Our target is a DUF1318 domain-containing protein, with this sequence: MADTIGNLIDKLTIANIRIWTAEDVKRKANATDKEIADACRITNVANCQRNDLIQEIDESLNHMVKTGQPQKLYKQGSTKMYGKDK

We start from a 64-residue minibinder: SEESREERREMVRELEAVIRRLRRQRDFLREAVESGDIDDEEEFKSAMRKIEEWIRILERFIRQ

In silico complex, binder last:
């Protein structure tokens, strides 16, 4: 099921925080080689996630513009689908 | 009708909340770039440009 635009933005925020935190580790004077390697692995994964999220947000906004219909926003509010499991 | 106007006001409030989140994220990315701590600043700058584009789209959609 597709995420709302708000959920996608929250995920993007987390990815950006992970990247900045990992970059800060790489610059510490006392960082070990293992700590630097771990931080690089984190940034590689988070950058991929960020690019995927950016594409997904672009697609959602382009859809909203084309249809004139608002995307599901930050949160769906109450449960909308009765007769369906969670 | 009054129901339609209320639905639009709710949509606008929700989109404005999205815009506020985007602005905070843009400011976070700007701070990161200005800190000098980021090896690949272009990736962060590219994300900021996308965020600014998204804000413009949302603001236009709200105001029409």
């Amino acid at each position: 099921m597709a995420d709302t635009i708000g959920n996608l933005i929250d995920k993007l925020t987390i990815a950006n925080i992970r990247i900045w935190t990992a970059e800060d580790v790489k610059r510490k004077a006392n960082a070990t080689d293992k700590e630097i390697a771990d931080a690089c692995r984190i940034t590689n994964v988070a950058n991929c996630q960020r690019n995927d999220l950016i594409q997904e947000i672009d697609e959602s906004l382009n859809h909203m513009v084309k249809t004139g219909q608002p995307q599901k926003l930050y949160k769906q509010g109450s449960t909308k689908m009765y007769g369906k499991d969670k | 009708s009054e129901e339609s106007r209320e639905e639009r006001r709710e949509m606008v409030r929700e989109l404005e909340a999205v815009i506020r989140r985007l602005r905070r994220q843009r400011d976070f990315l700007r701070e990161a770039v200005e800190s000098g701590d980021i090896d690949d600043e272009e990736e962060f700058k590219s994300a900021m440009r996308k965020i600014e584009e998204w804000i413009r789209i949302l603001e236009r959609f709200i105001r029409q």

The site is mostly helical. The target offers a hydrophobic stretch, including I9, L12, I54, I57, L61 and M64, a polar pair in T13 and N16, and W20 beside the charged E23, D24, K26 and R27. The binder meets it with two helices and their connecting loop.

Every structure and binding change here is computed from predicted interfaces, and none is measured. Each step mutates the best design so far, which we call the parent.

## Step 1: L29Y

Predicted affinity after L29Y stands below that of the parent. This leucine, on the binder's first helix, rests against target N16. With tyrosine there is no reliable model of the complex, so we can only suspect that the ring is too bulky. We keep leucine.

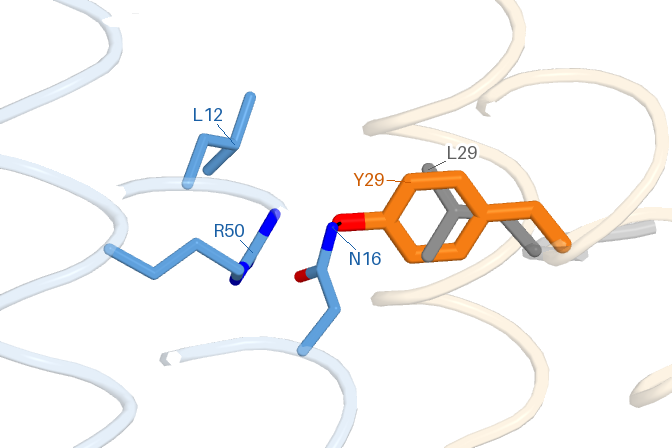
L29Y, with the old side chain gray, the new one orange, and target L12, N16 and R50 blue. Only one of the repeated predictions is pictured each time, with dashes for its possible hydrogen bonds; the discussion ignores those that don't recur across predictions.

## Step 2: A32R and F44W

Following A32R and F44W, the complex is predicted to be far more stable. On the first helix, arginine keeps alanine's contact with target W20 and adds salt bridges to target E23 and D24, despite the positive R27 nearby. On the second helix, phenylalanine lies against target I19, whereas tryptophan also covers N16, W20 and E23 and hydrogen bonds to E23.

Charge pairing and broader packing could both help, and this step cannot separate them. Both mutations go forward.

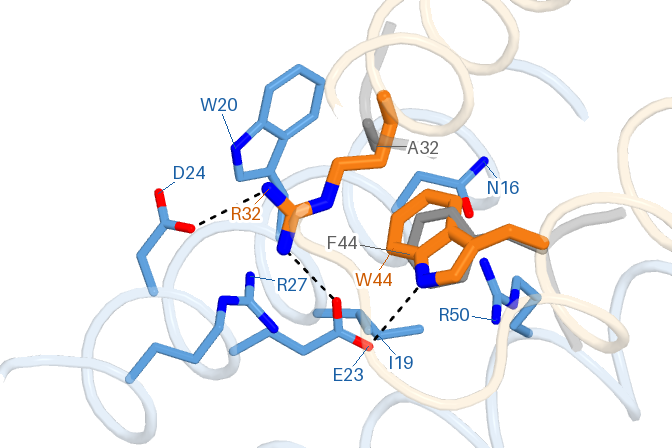
F44W and A32R with target N16, I19, W20, E23, D24 and R27.

## Step 3: I38V

What I38V produces is much tighter predicted binding. The loop isoleucine only grazes target E23 and R27. With valine, the backbone here hydrogen bonds to R27, and binder W44 also reaches target R50. Perhaps removing one carbon lets the loop settle closer. Valine joins the parent.

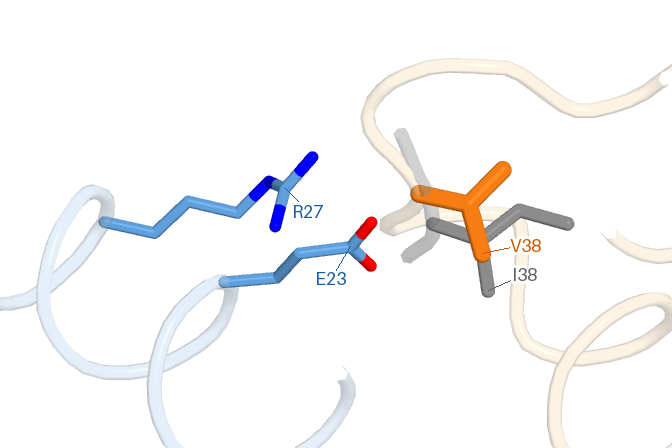
I38V with target E23 and R27.

## Step 4: V18D

If you make V18D, predicted binding goes down sharply. Valine, on the first helix, sits at the edge of target I5 and I9. Aspartate presses against I9, and binder F28 and W44 lose contacts farther along. The likely cost is moving a charge out of water and onto a hydrophobic surface. Valine stays.

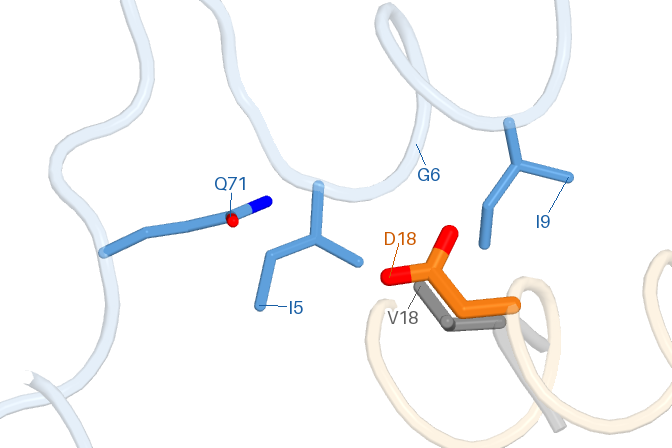
V18D with target I5, G6, I9 and Q71.

## Step 5: Q25I and L29M

Set Q25I and L29M against the parent, and modelled binding is weaker. Glutamine, on the first helix, touches target L12 and T13 and hydrogen bonds to T13 and N16. Isoleucine retains only the L12 contact, while methionine meets target N16 just as leucine does. The missing hydrogen bonds are the natural suspect, though either mutation could contribute. We keep neither.

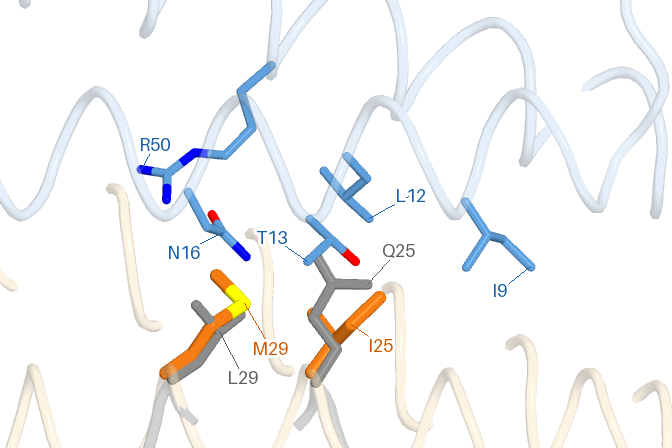
Q25I and L29M with target L12, T13 and N16.

## Step 6: V38W and L58K

The predicted outcome of V38W and L58K is a large loss of binding. In the parent, the backbone of binder V38 bonds to target R27, and L58, on the binder's second helix, nestles against target L61 and M64. The mutant cannot be placed with confidence. A crowded loop or a charge in that hydrophobic patch could be responsible, and both mutations are dropped.

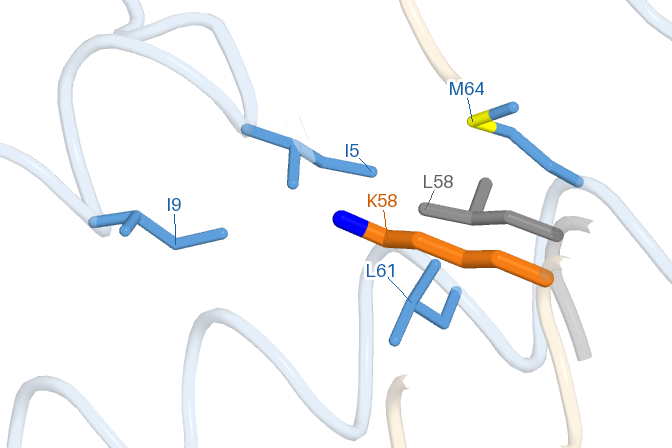
L58K with target I5, I9, L61 and M64.

## Step 7: R21E and Q25N

Computed affinity after R21E and Q25N stands about level with the parent's. This first-helix arginine makes little contact in the current model, and glutamate puts a like charge near target D10. Asparagine still hydrogen bonds to target T13 and N16, which may be why the shorter amide is tolerated. Notice that binder E43 also loses its salt bridge to target R50. The parent is retained.

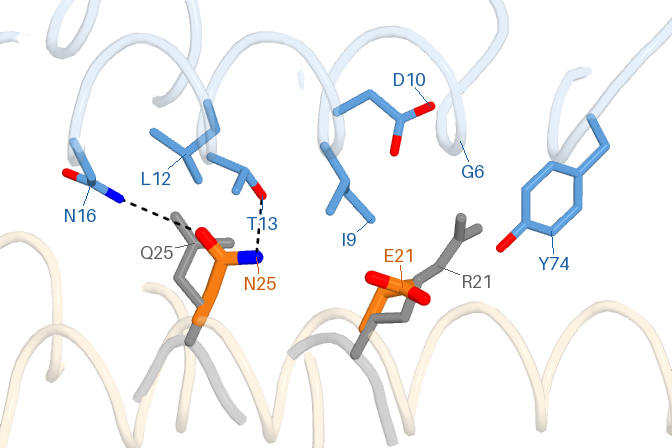
Q25N and R21E with target D10, L12, T13 and N16.

## Step 8: D37K and A47V

Following D37K and A47V, the modelled complex is more stable. Loop position 37 bonds to target R27 through its backbone with either side chain, but lysine may better suit the nearby acidic D24 of the target. On the second helix, alanine hardly reaches target R50, while valine sits against it. Binder L29 and R32 also gain contacts with target W20. We cannot divide the credit, and we carry both forward.

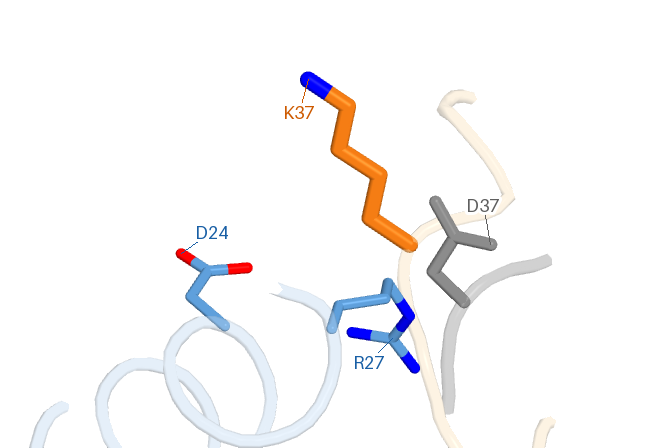
D37K with target D24 and R27.

## Step 9: L22I and E43A

Together, L22I and E43A produce weaker predicted binding. At first-helix position 22, either isomer touches target I9. On the second helix, trimming glutamate to alanine removes the salt bridge to target R50. That is a plausible cause, but the same bridge disappears in step 7 with no net cost, so isoleucine's different branching may matter too. Neither is kept.

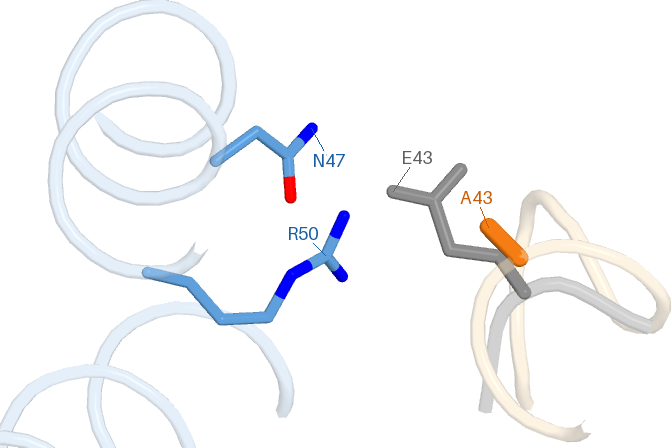
E43A with target N47 and R50.

## Step 10: L15F and R21V

If you make L15F and R21V, both on the first helix, expected binding more or less stays put. Leucine only brushes target M64, whereas phenylalanine lies against M64, P70 and L73. Meanwhile, valine gives up the contact with target G6 and the salt bridge to D10 that arginine makes in this parent. A gain may be cancelling a loss, or both may be minor. The parent stands.

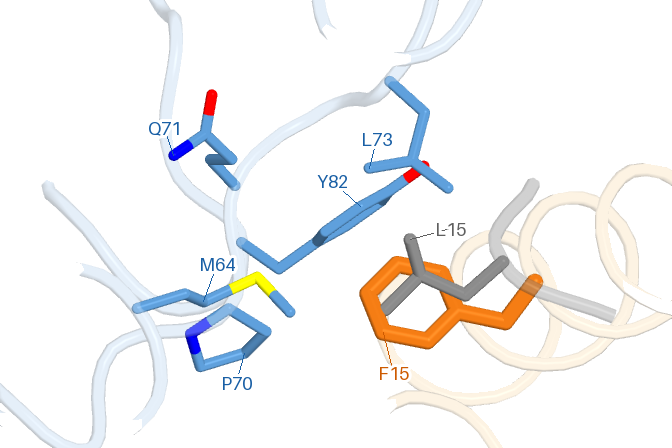
L15F with target M64, P70 and L73.

## Step 11: R32Q

Compared with the parent, R32Q is predicted to bind far more weakly. Glutamine still touches and hydrogen bonds to target W20, but it has no charge to pair with target D24. The binder's loop suffers too, as V38 and D39 lose their bonds to target R27. This single mutation shows that the arginine matters, probably through its salt bridge and by steadying the loop. We keep it.

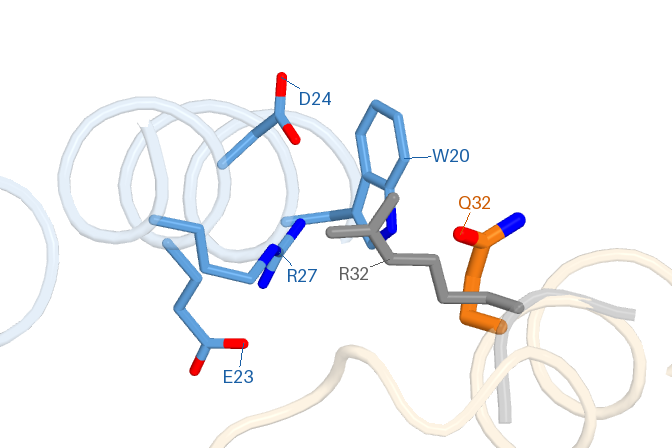
R32Q with target W20, E23, D24 and R27.

## Step 12: Q25F and D39L

For Q25F with D39L, the computed outcome is a large loss of binding. Phenylalanine cannot supply glutamine's hydrogen bonds to target T13 and N16, and leucine cannot replace the loop aspartate's salt bridges to target K26 and R27. No dependable structure emerges, so blaming those losses is an inference from the parent. We discard both mutations.

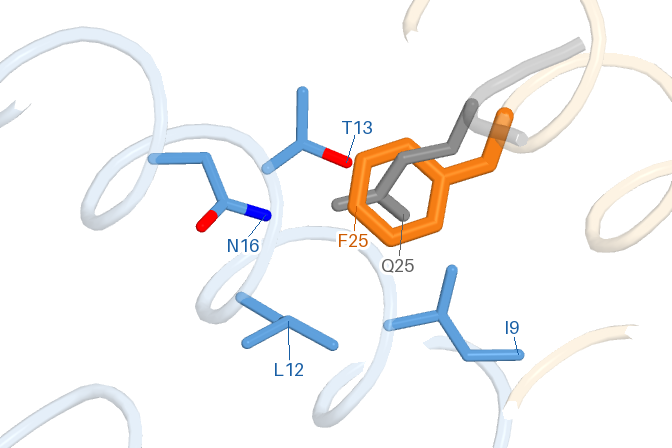
Q25F with target I9, L12, T13 and N16.

## Step 13: F28K and I57E

After F28K and I57E, predicted affinity falls below the parent's. On the first helix, phenylalanine and lysine each just skim target W20. On the second, isoleucine lies at the fringe of target L61, M64 and V65, and glutamate at that of L61 and N62. These faint contacts don't explain the loss. The parent carries on.

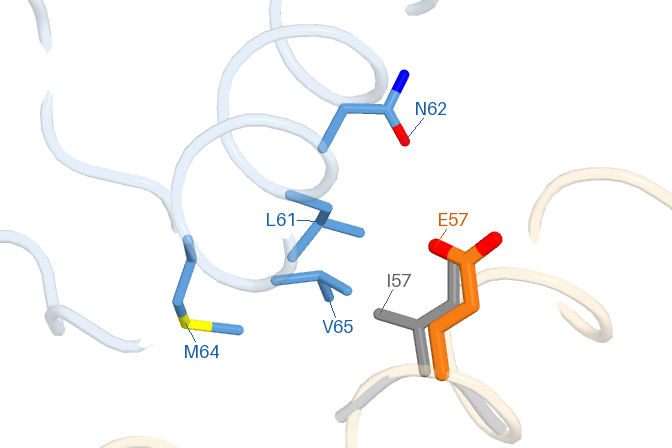
Binder mutation I57E with target L61, N62, M64 and V65.

## Step 14: E6A

Following E6A, the complex is computed to be about equally stable. This position, early in the first helix, has no consistent contact with the target as either residue. The backbone bond from binder K37 to target R27 drops out, apparently at little cost. We stay with glutamate.

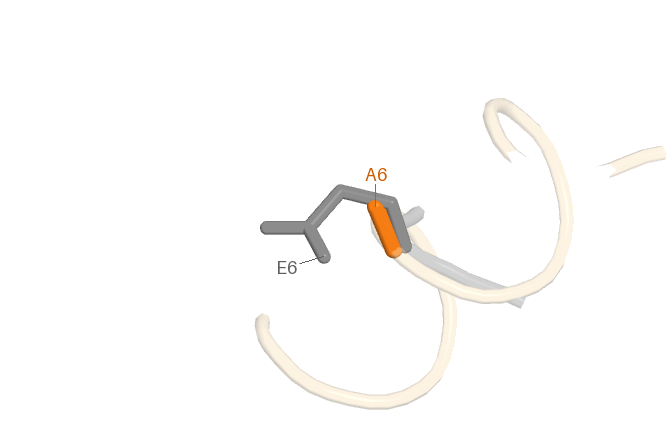
E6A, with no target residue near enough to draw.

## Step 15: L58Y and F61M

What L58Y and F61M produce is much weaker modelled binding. Near the end of the second helix, the leucine fits against target L61 and M64, and the phenylalanine against target M64 and G68. The mutant's placement is uncertain. Tyrosine may be too large or polar, or methionine may be a poor substitute for a flat ring. Neither goes forward.

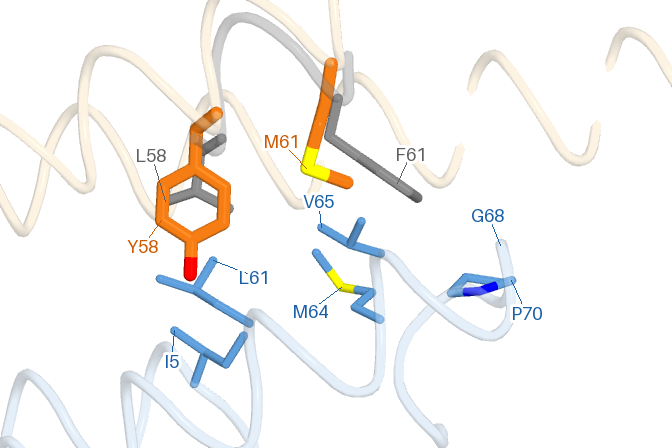
L58Y and F61M with target L61, M64, V65 and G68.

## Step 16: K37R

Make K37R, and predicted binding stays about where it is. Both residues are positive, and both bond to target R27 through the loop's backbone, so the exact shape of the side chain seems to matter little. Lysine remains.

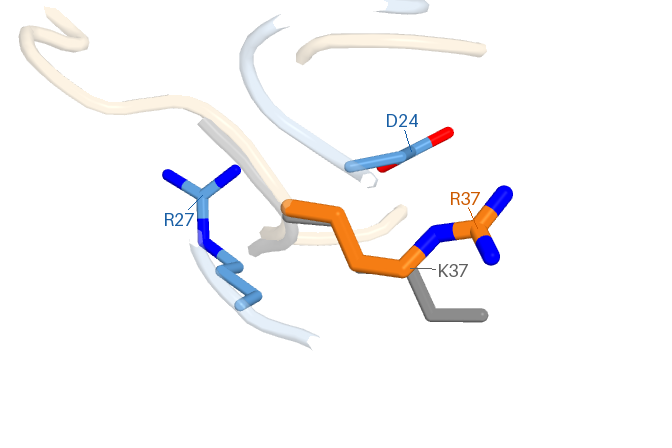
K37R with target D24 and R27.

## Step 17: K50Y

Against the parent, K50Y comes out weaker in predicted binding. Lysine, on the second helix, lies along target I54 and forms a salt bridge with target D58. Tyrosine touches and hydrogen bonds to both, but the binder shifts, and its W54 loses target L12, I54 and I57. The new contacts, including some on the first helix, apparently fail to repay the lost charge pair and hydrophobic packing. We keep lysine.

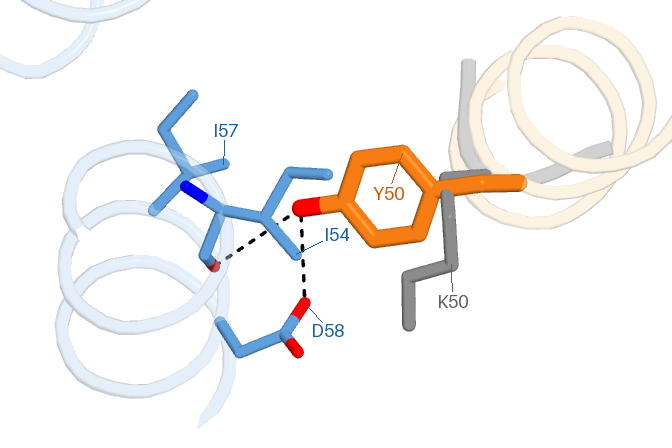
K50Y with target I54, I57 and D58.

## Step 18: L29V and R32F

The expected outcome of L29V and R32F is a large loss of binding. Leucine contacts target N16 and W20, while the shorter valine scarcely reaches N16. Phenylalanine lies against target W20 and E23 but forfeits the salt bridge to D24, and binder V38 and D39 lose contacts again. The echo of step 11 points to the missing arginine, although valine may add to the damage. Both are rejected.

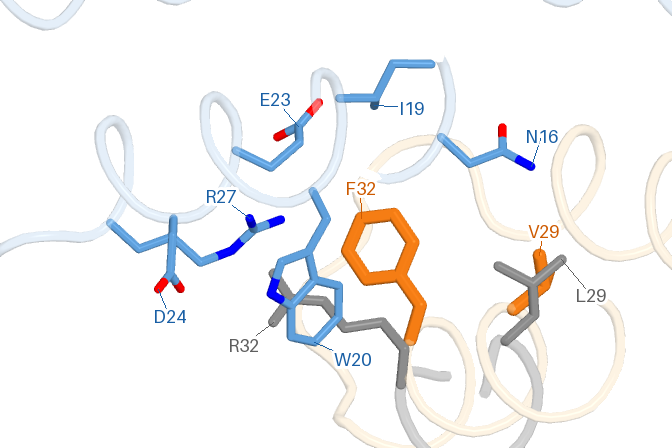
R32F and L29V with target N16, W20, E23, D24 and R27.

## What this target wants

The best design carries A32R, D37K, I38V, F44W and A47V, and is predicted to bind far better than the start, with a confidently modelled interface.

Here is its sequence: SEESREERREMVRELEAVIRRLRRQRDFLRERVESGKVDDEEEWKSVMRKIEEWIRILERFIRQ

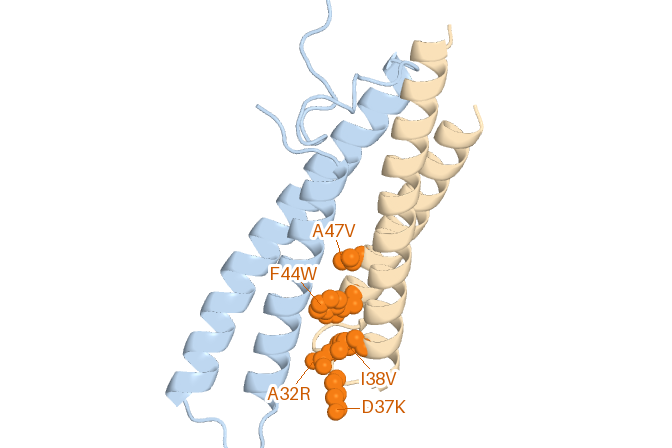
The whole final complex, with the target pale blue, the binder pale orange, and side chains that differ from the start as orange spheres.

Around target W20 and its charged neighbours, the predictions favor packing combined with matched charges. The clearest cases are arginine at binder position 32, paired with target D24, and a compact valine at binder position 38, with its backbone bonded to target R27. Binder W44, K37 and V47 belong to favored pairs of mutations, so their individual worth is less certain.

Across the middle, the predictions favor a hydrogen-bonding amide at binder position 25 and leucine at 29. They also favor keeping binder D39, E43 and K50 opposite the target's complementary charges, with the most direct evidence for K50. Along the hydrophobic stretch, the favored design keeps binder L22, W54, L58 and F61. Positions 6, 15 and 21 appear more forgiving.

On this computed evidence, avoid putting a charge against the hydrophobic surface, trading polar partners for greasy side chains, or placing tyrosine at binder position 29 or 50. And whenever a mutation gains contacts locally, check what the rest of the interface gives up.